# Interface variants of a minibinder against a Rhizobium prophage antirepressor-like protein

A phenylalanine on a target β-strand marked the binding site: the starting binder paired with its backbone and rested a proline against it. The target was a prophage antirepressor-like protein from Rhizobium, possibly a single domain of it.

Target sequence: MEHPRINAMFIVSHDETIPPMRLRFVEIDGASHFLAKDTAQYAGLQADEDGDFRSTLAAFDVPFTDSLVHDRGNTFGPVALVTEEGAARLRTEAKKQNER

Starting binder: NIDYDKDLRLAVVIIEDGIRYTFYERLDPYVVIVKIVITDLKTGEESIIYFVIPSEEPMSLEEQKRALRRILRAARIFGIPVKDSDFAPVFNQ

Co-folded model of the target and the binder:
């Protein structure tokens, strides 16, 4: 069984107070899907008690797909995957929440 | 130790809403980097962000271009107003 393979990019700021961040993604049928956890953390959202973001995705009406993923001979998950549009919506909702 | 500033080429400058975004790129078989210098034109304050996709296996040019496209998508998601067409000379090489 072939699962999507994890790729990562690294976002590095010259500002020493901002730690480097990993943004993981997979390619499915030519489209990039981002790990919701990495996207939510970059947007400044807090995980639930279990370290998960699925309830936040649901509260913001951001669709996600659970998938097992493959990374360098390891299969792990299921992880929540969001589309580019879903990631953008998550960022927008996180920004609204932080305006208070 | 990767030198994120090595062999960068200026790709494009975009000004929007009083912010200047200066993009540098490096396409290499083992790493694709986009450096973005963000300048607030009202205050003169600058910040610098690097998007980096490394690879343990050498990437073909087409793979490097796909990595670049993924970086530009990520940048857009996080509010940087760049389109793939702004990098057309890089994609058409």
């Amino acid at each position: 069984m072939e699962h999507p393979r994890i790729n990562a990019m690294f976002i590095v700021s010259h500002d020493e107070t901002i730690p480097p961040m990993r943004l993981r993604f997979v390619e499915i049928d030519g489209a990039s899907h981002f790990l919701a956890k990495d996207t939510a953390q970059y947007a400044g959202l807090q995980a639930d008690e279990d370290g998960d973001f699925r309830s936040t995705l649901a509260a913001f009406d951001v669709p996600f797909t659970d998938s097992l993923v493959h990374d360098r001979g390891n299969t792990f998950g299921p992880v929540a995957l969001v589309t580019e549009e879903g990631a953008a919506r998550l960022r927008t909702e996180a920004k609204k929440q932080n305006e208070r | 130790n990767i030198d994120y500033d090595k062999d960068l080429r200026l790709a494009v400058v975009i000004i929007e809403d009083g912010i200047r975004y200066t993009f540098y790129e490096r396409l290499d078989p083992y790493v694709v980097i986009v450096k973005i210098v963000i300048t607030d034109l009202k205050t003169g304050e600058e910040s610098i962000i690097y998007f980096v996709i490394p690879s343990e296996e050498p990437m073909s040019l087409e793979e490097q271009k796909r990595a670049l496209r993924r970086i530009l998508r990520a940048a857009r998601i996080f509010g940087i107003p760049v389109k793939d067409s702004d990098f057309a000379p890089v994609f058409n090489q």

The 93-residue minibinder ran its fourth strand alongside target Phe10 to His14, while its first helix crossed the neighbouring sheet and reached the target helix bearing Glu84. All structures and outcomes were computed, and none was tested experimentally. Each variant was made from the best design so far, called the parent sequence, and compared with it. Mutations always refer to the binder.

## 1. Y50M

Binder Tyr50, in the pairing strand, lay against target Val12 and hydrogen-bonded to it through the backbone. With Y50M, predicted target engagement was reduced relative to the parent sequence. The complex could not be modelled reliably, so the loss could not be traced to a particular contact. Tyr50 was kept.

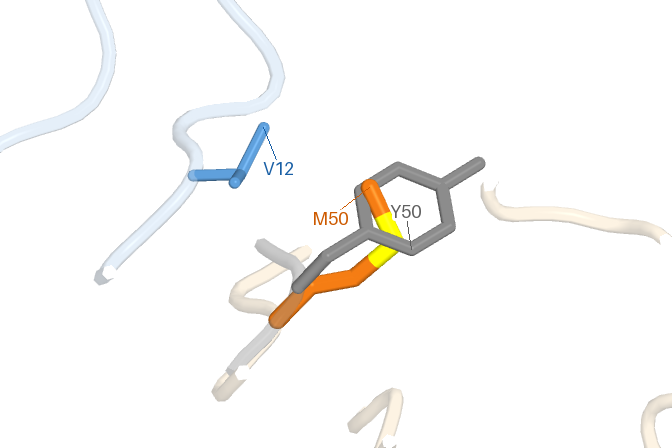
Y50M beside target Val12, with the old side chain in gray, the new one in orange and the target in blue. Dashes in these pictures mark polar contacts in a single prediction; the text goes by what most predictions agree on, which may be fewer bonds.

## 2. Y50L

Y50L placed a branched aliphatic side chain where the same tyrosine met target Val12. The predicted verdict was an impaired binder, and the mutation was dropped. Again no dependable binding geometry emerged. Hydrophobic character alone apparently did not replace tyrosine in this background.

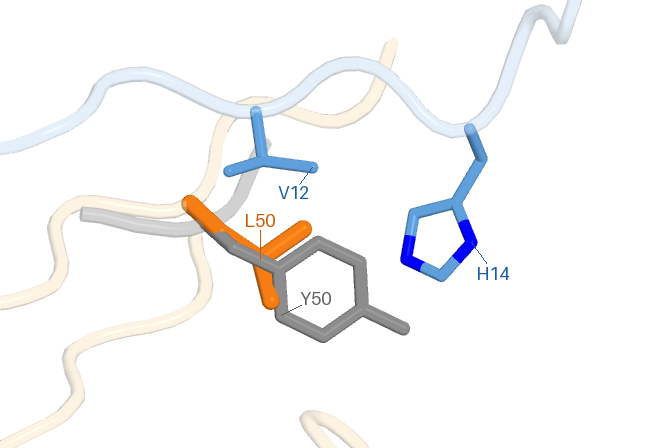
Y50L with target Val12 and His14.

## 3. Y50F+I77V

This variant removed the hydroxyl of binder Tyr50, next to target Val12, and shortened binder Ile77, a helix residue touching target Phe34, Glu84 and Ala87. Together the mutations had no clear effect on predicted binding, and the parent sequence stood. Phe50 kept the backbone hydrogen bond but no longer rested against target Val12, while Val77 retained the isoleucine's partners, probably because it is also nonpolar and β-branched.

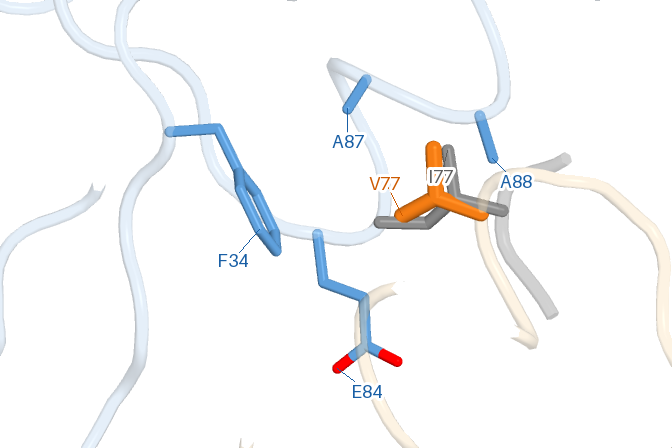
I77V with target Phe34, Glu84, Ala87 and Ala88.

## 4. I48T+P54Y

At opposite ends of the paired segment, binder Ile48 lay against target His14 and bonded to its backbone, and binder Pro54 touched target Phe10. With I48T+P54Y, modelled binding held steady, and neither mutation was adopted. Both new residues preserved these contacts, suggesting some freedom of side chain at the ends. The salt bridge from binder Arg76 to target Glu84 disappeared without an evident net cost.

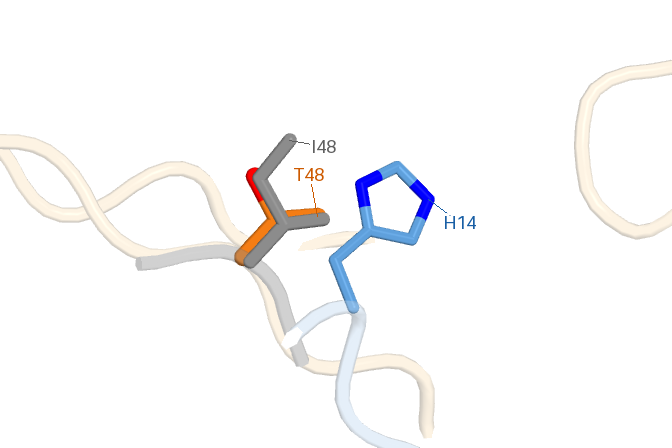
I48T with target His14.

## 5. I49W

I49W enlarged a strand residue that had only grazed target Ile11 and Val12. The mutation was predicted to make the design bind far better, and this variant became the parent sequence.

Trp49 lay against target Ile11, Val12, Ser13, Ile18 and Met21, and the backbone of binder Phe78 gained a hydrogen bond to target Arg91. The broad indole ring probably covered a largely hydrophobic patch beyond the reach of isoleucine, adding buried surface to the existing strand pairing.

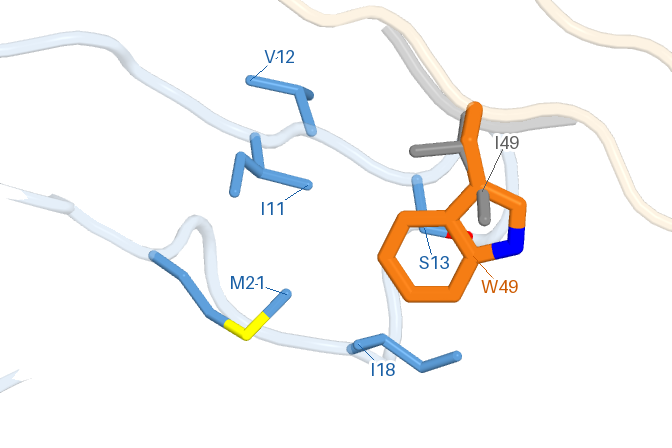
I49W with target Ile11, Val12, Ser13, Ile18 and Met21.

## 6. Y50S+V52I

Binder Tyr50 and Val52 paired with the backbone of target Val12 and Phe10, respectively, and the tyrosine also leaned on Val12. Y50S+V52I gave parity in predicted affinity and was not retained. Both backbone bonds survived. Target Val12 lost its packing with binder position 50 and Tyr4 but gained contact with Ile52. That contact, or the anchoring by Trp49, may have made the tyrosine dispensable here.

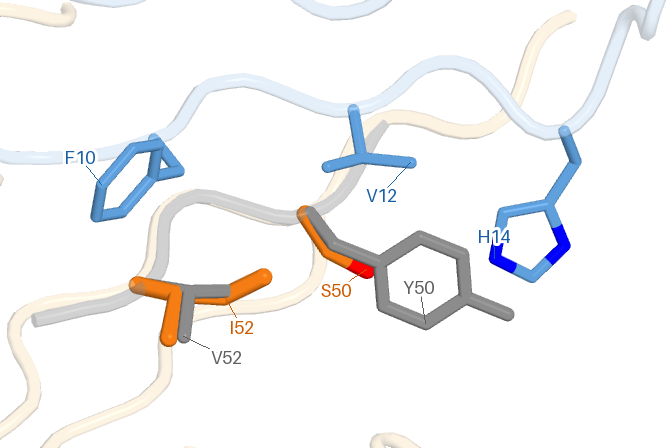
Y50S+V52I with target Phe10, Val12 and His14.

## 7. R73A+R76Q

Binder Arg73 and Arg76 both formed salt bridges from the helix to target Glu84, and Arg73 also pressed against it. With R73A+R76Q, computed target engagement improved, and both mutations entered the parent sequence.

Ala73 touched target Phe34 and Glu84, whereas Gln76 only brushed target Arg91. Binder Arg66 gained a salt bridge to target Glu27, and binder Arg70 and Ile77 settled against target Ser32 and Thr39, respectively. The hydrogen bond from Phe78 to target Arg91 was lost. Removing bulk may have let the helix sit better, although this variant alone could not separate the two mutations.

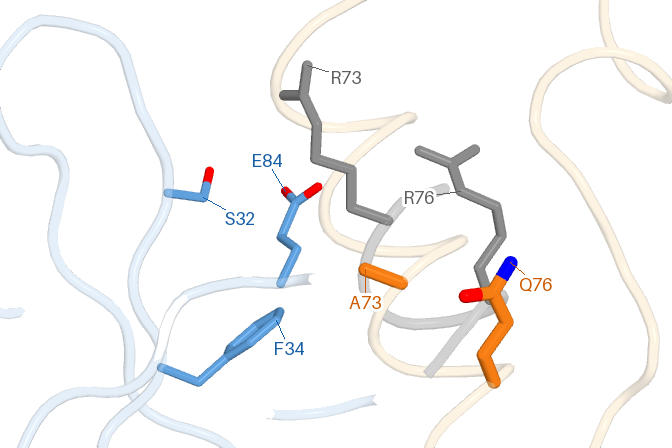
R73A+R76Q with target Ser32, Phe34 and Glu84.

## 8. Q76R

Q76R restored arginine where binder Gln76 had made marginal contact with target Arg91. The prediction was an equivalent binder, so Gln76 stayed. The salt bridge to target Glu84 returned, while that between binder Arg66 and target Glu27 was lost amid other shifts along the helix. Because this sequence differed from variant 5 only by R73A, it pointed to the alanine as the main source of the gain in variant 7.

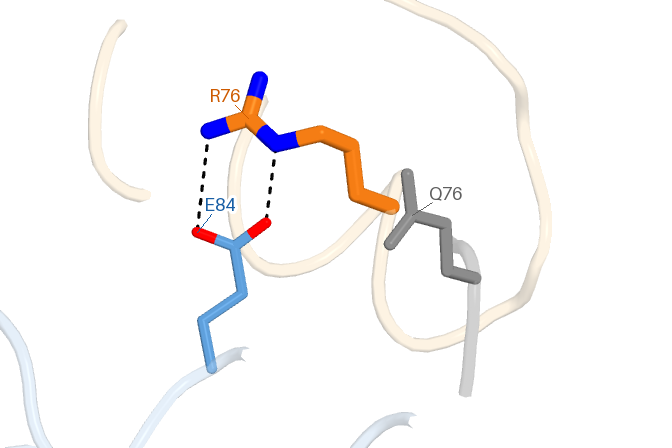
Q76R with target Glu84.

## 9. R70S

Binder Arg70 lay across target Phe25 and Ser32, hydrogen-bonded to the latter and formed a salt bridge with target Glu27. When introduced, R70S left predicted binding essentially unchanged, and the parent sequence was kept. Ser70 still touched target Phe25 and hydrogen-bonded to Glu27 and Ser32, so its hydroxyl plausibly made up for the missing charge.

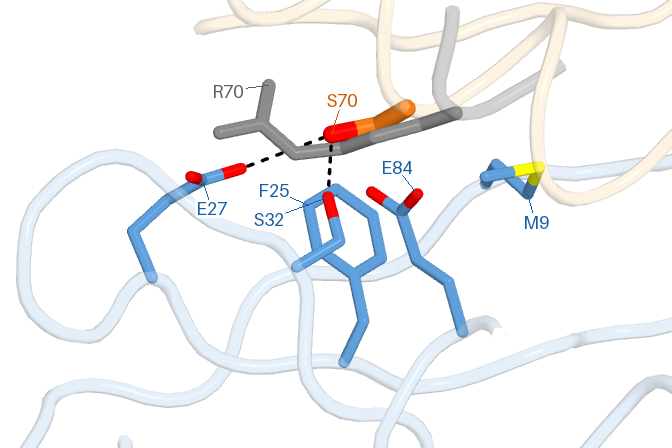
R70S with target Met9, Phe25, Glu27, Ser32 and Glu84.

## 10. F51N+F78V

Binder Phe51, on the strand, and Phe78, on the helix, converged on target Ile11, with Phe78 also reaching target Met21 and Tyr42. With F51N+F78V, modelled binding deteriorated, and the variant was set aside. Asn51 made only glancing contacts, and Val78 retained just target Tyr42. Uncovering the nonpolar surface around target Ile11 and Met21 was the likely cause, but each mutation's share was unresolved.

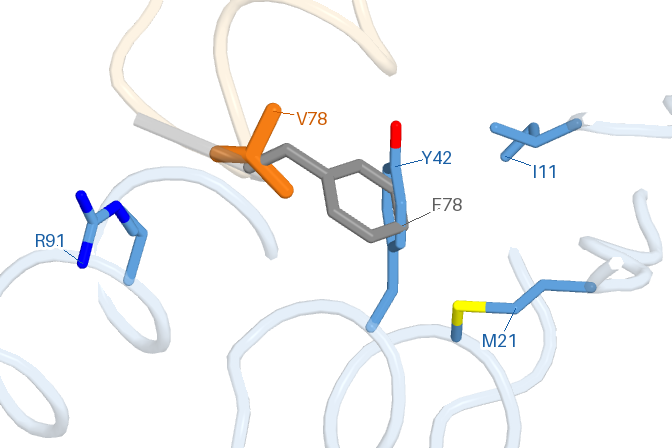
F78V with target Ile11, Met21, Tyr42 and Arg91.

## 11. I48M+I77N

Binder Ile48 adjoined target His14, while binder Ile77 touched target Phe34, Thr39 and Ala87 and made a backbone hydrogen bond to Arg91. I48M+I77N was predicted to make the design bind worse and was discarded. Met48 kept the contacts of Ile48. Asn77 held the backbone bond and touched target Ala87 and Ala88, but both it and Ala73 lost target Phe34. A polar amide probably suited this aromatic surface poorly, though a contribution from I48M could not be excluded.

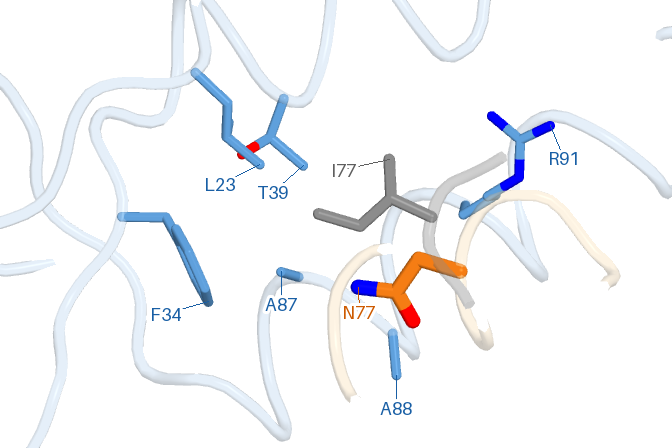
I77N with target Leu23, Phe34, Thr39, Ala87, Ala88 and Arg91.

## 12. V52I

V52I added a carbon to the strand residue whose backbone paired with target Phe10. Predicted affinity was on a par with that of the parent sequence, which kept Val52. Ile52 made the same hydrogen bond and nothing more, consistent with a position that contributed mainly through its backbone.

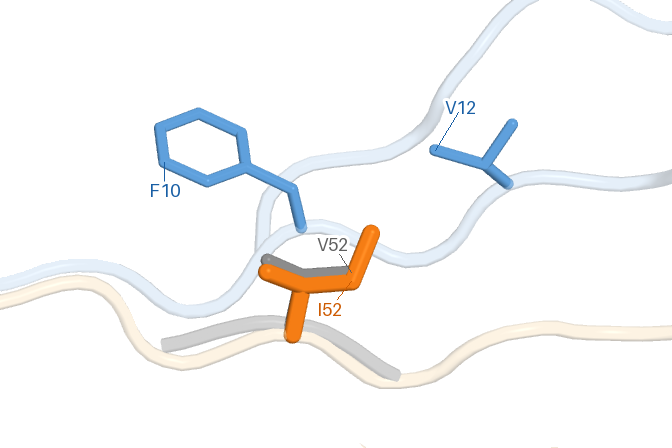
V52I with target Phe10 and Val12.

## 13. A73W+F78Y

This variant enlarged binder Ala73, which touched target Phe34 and Glu84, and added a hydroxyl to binder Phe78, which touched target Ile11, Met21 and Tyr42. Computed target engagement was reduced, and neither mutation was carried forward.

Trp73 additionally reached target Ala87, while binder Ile77 moved from target Thr39 and Ala87 to Ala88 and Arg91. Tyr78 kept only target Tyr42. The indole may have displaced the helix, or the hydroxyl may have fitted poorly among nonpolar residues, and the paired mutations left both explanations open.

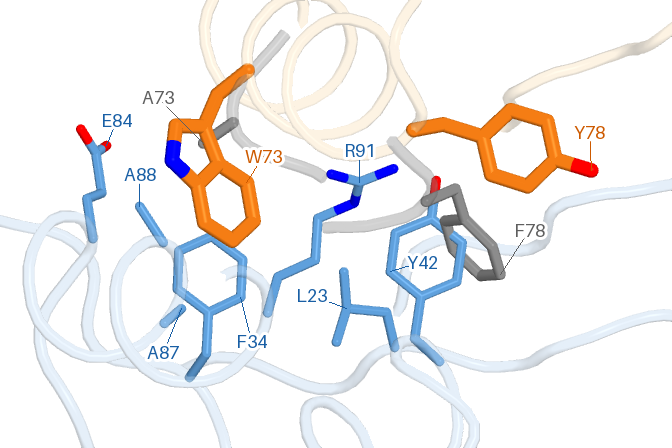
A73W+F78Y with target Leu23, Phe34, Tyr42, Glu84, Ala87, Ala88 and Arg91.

## 14. R70S+Q76R

This variant combined the mutations of variants 8 and 9, replacing binder Arg70, which engaged target Phe25, Glu27 and Ser32, and binder Gln76, which skimmed target Arg91. The predicted verdict was an improved binder, and it became the parent sequence.

Ser70 touched target Phe25 and hydrogen-bonded to Ser32. Arg76 formed its salt bridge with target Glu84, this time without the loss of the bridge from binder Arg66 to target Glu27. Other contacts were lost, however, including that of Phe78 with target Tyr42. The contacts did not fully explain why two individually neutral mutations helped together.

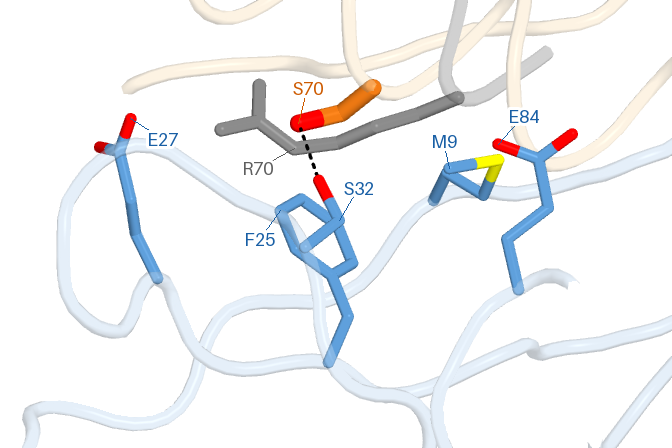
R70S with target Met9, Phe25, Glu27, Ser32 and Glu84.

## 15. P54E+I77V

Binder Pro54 rested on target Phe10, and binder Ile77 on target Phe34, Glu84 and Ala87. Introducing P54E+I77V had no appreciable effect on modelled binding, and the parent sequence stood. Glu54 made no persistent target contact, whereas Val77 again preserved the isoleucine's partners. The proline's contact therefore appeared to be a minor one.

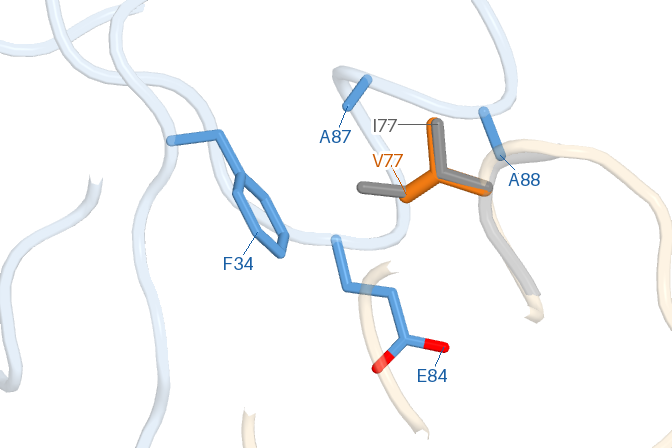
I77V with target Phe34, Glu84, Ala87 and Ala88.

## 16. E46S+R66A

Binder Glu46 hardly reached target His14, while binder Arg66 formed a salt bridge with target Glu27. With E46S+R66A, predicted binding held steady, and the mutations were not adopted. Ser46 remained marginal, and Ala66 lost the bridge. Such ion pairs often add little when water competes for both charges, which may have applied here.

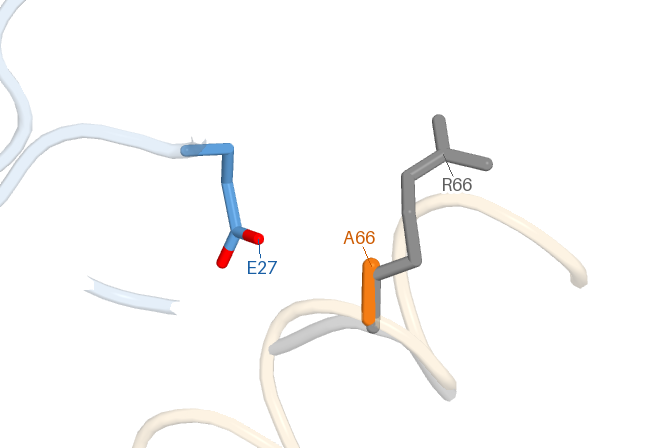
R66A with target Glu27.

## The best design

Variant 14 ranked best overall and was predicted to bind far better than the starting design, with a confidently modelled interface. Its net mutations were I49W+R70S+R73A, since position 76 had returned to arginine.

Final sequence: NIDYDKDLRLAVVIIEDGIRYTFYERLDPYVVIVKIVITDLKTGEESIWYFVIPSEEPMSLEEQKRALRSILAAARIFGIPVKDSDFAPVFNQ

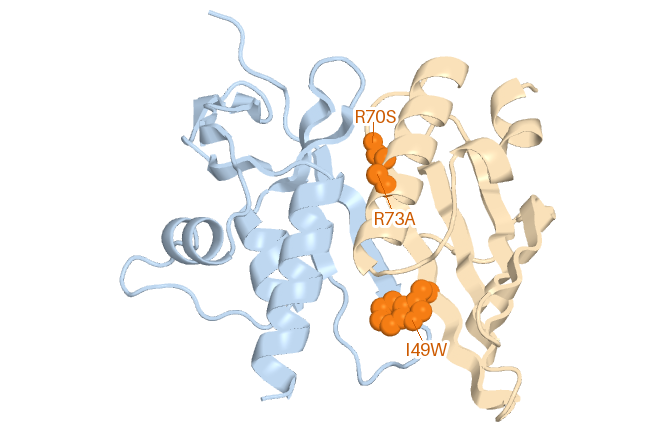
The final complex, with the target in pale blue, the binder in pale orange and the side chains that differ from the start as orange spheres.

## What the predictions favoured

The predictions favoured a binder strand paired through positions 48, 50 and 52 with the backbone of target His14, Val12 and Phe10, and carrying a large aromatic residue at position 49. Tryptophan there, covering target Ile11, Ile18 and Met21, gave the largest predicted gain. Binder Phe51 and Phe78 completed this hydrophobic cluster, and binder Ile53, Ile71 and Ala74, which were never varied, covered target Met9.

On the helix, the preferred arrangement was alanine at 73 and a branched nonpolar residue, isoleucine or valine, at 77, both facing target Phe34. Serine at 70, bonded to target Ser32, helped in combination with arginine at 76, paired with target Glu84. Individual salt bridges appeared dispensable, and binder positions 46, 52, 54 and 66 tolerated the substitutions tried.

The models argued against methionine or leucine at 50, at least before Trp49 was present. They also disfavoured variants with asparagine at 51 or 77, tryptophan at 73, or valine or tyrosine at 78, although each of these was tested only alongside another mutation. Those paired variants all gave up nonpolar contact with target Phe34 or with Ile11 and Met21, the surfaces that the predictions favoured keeping covered.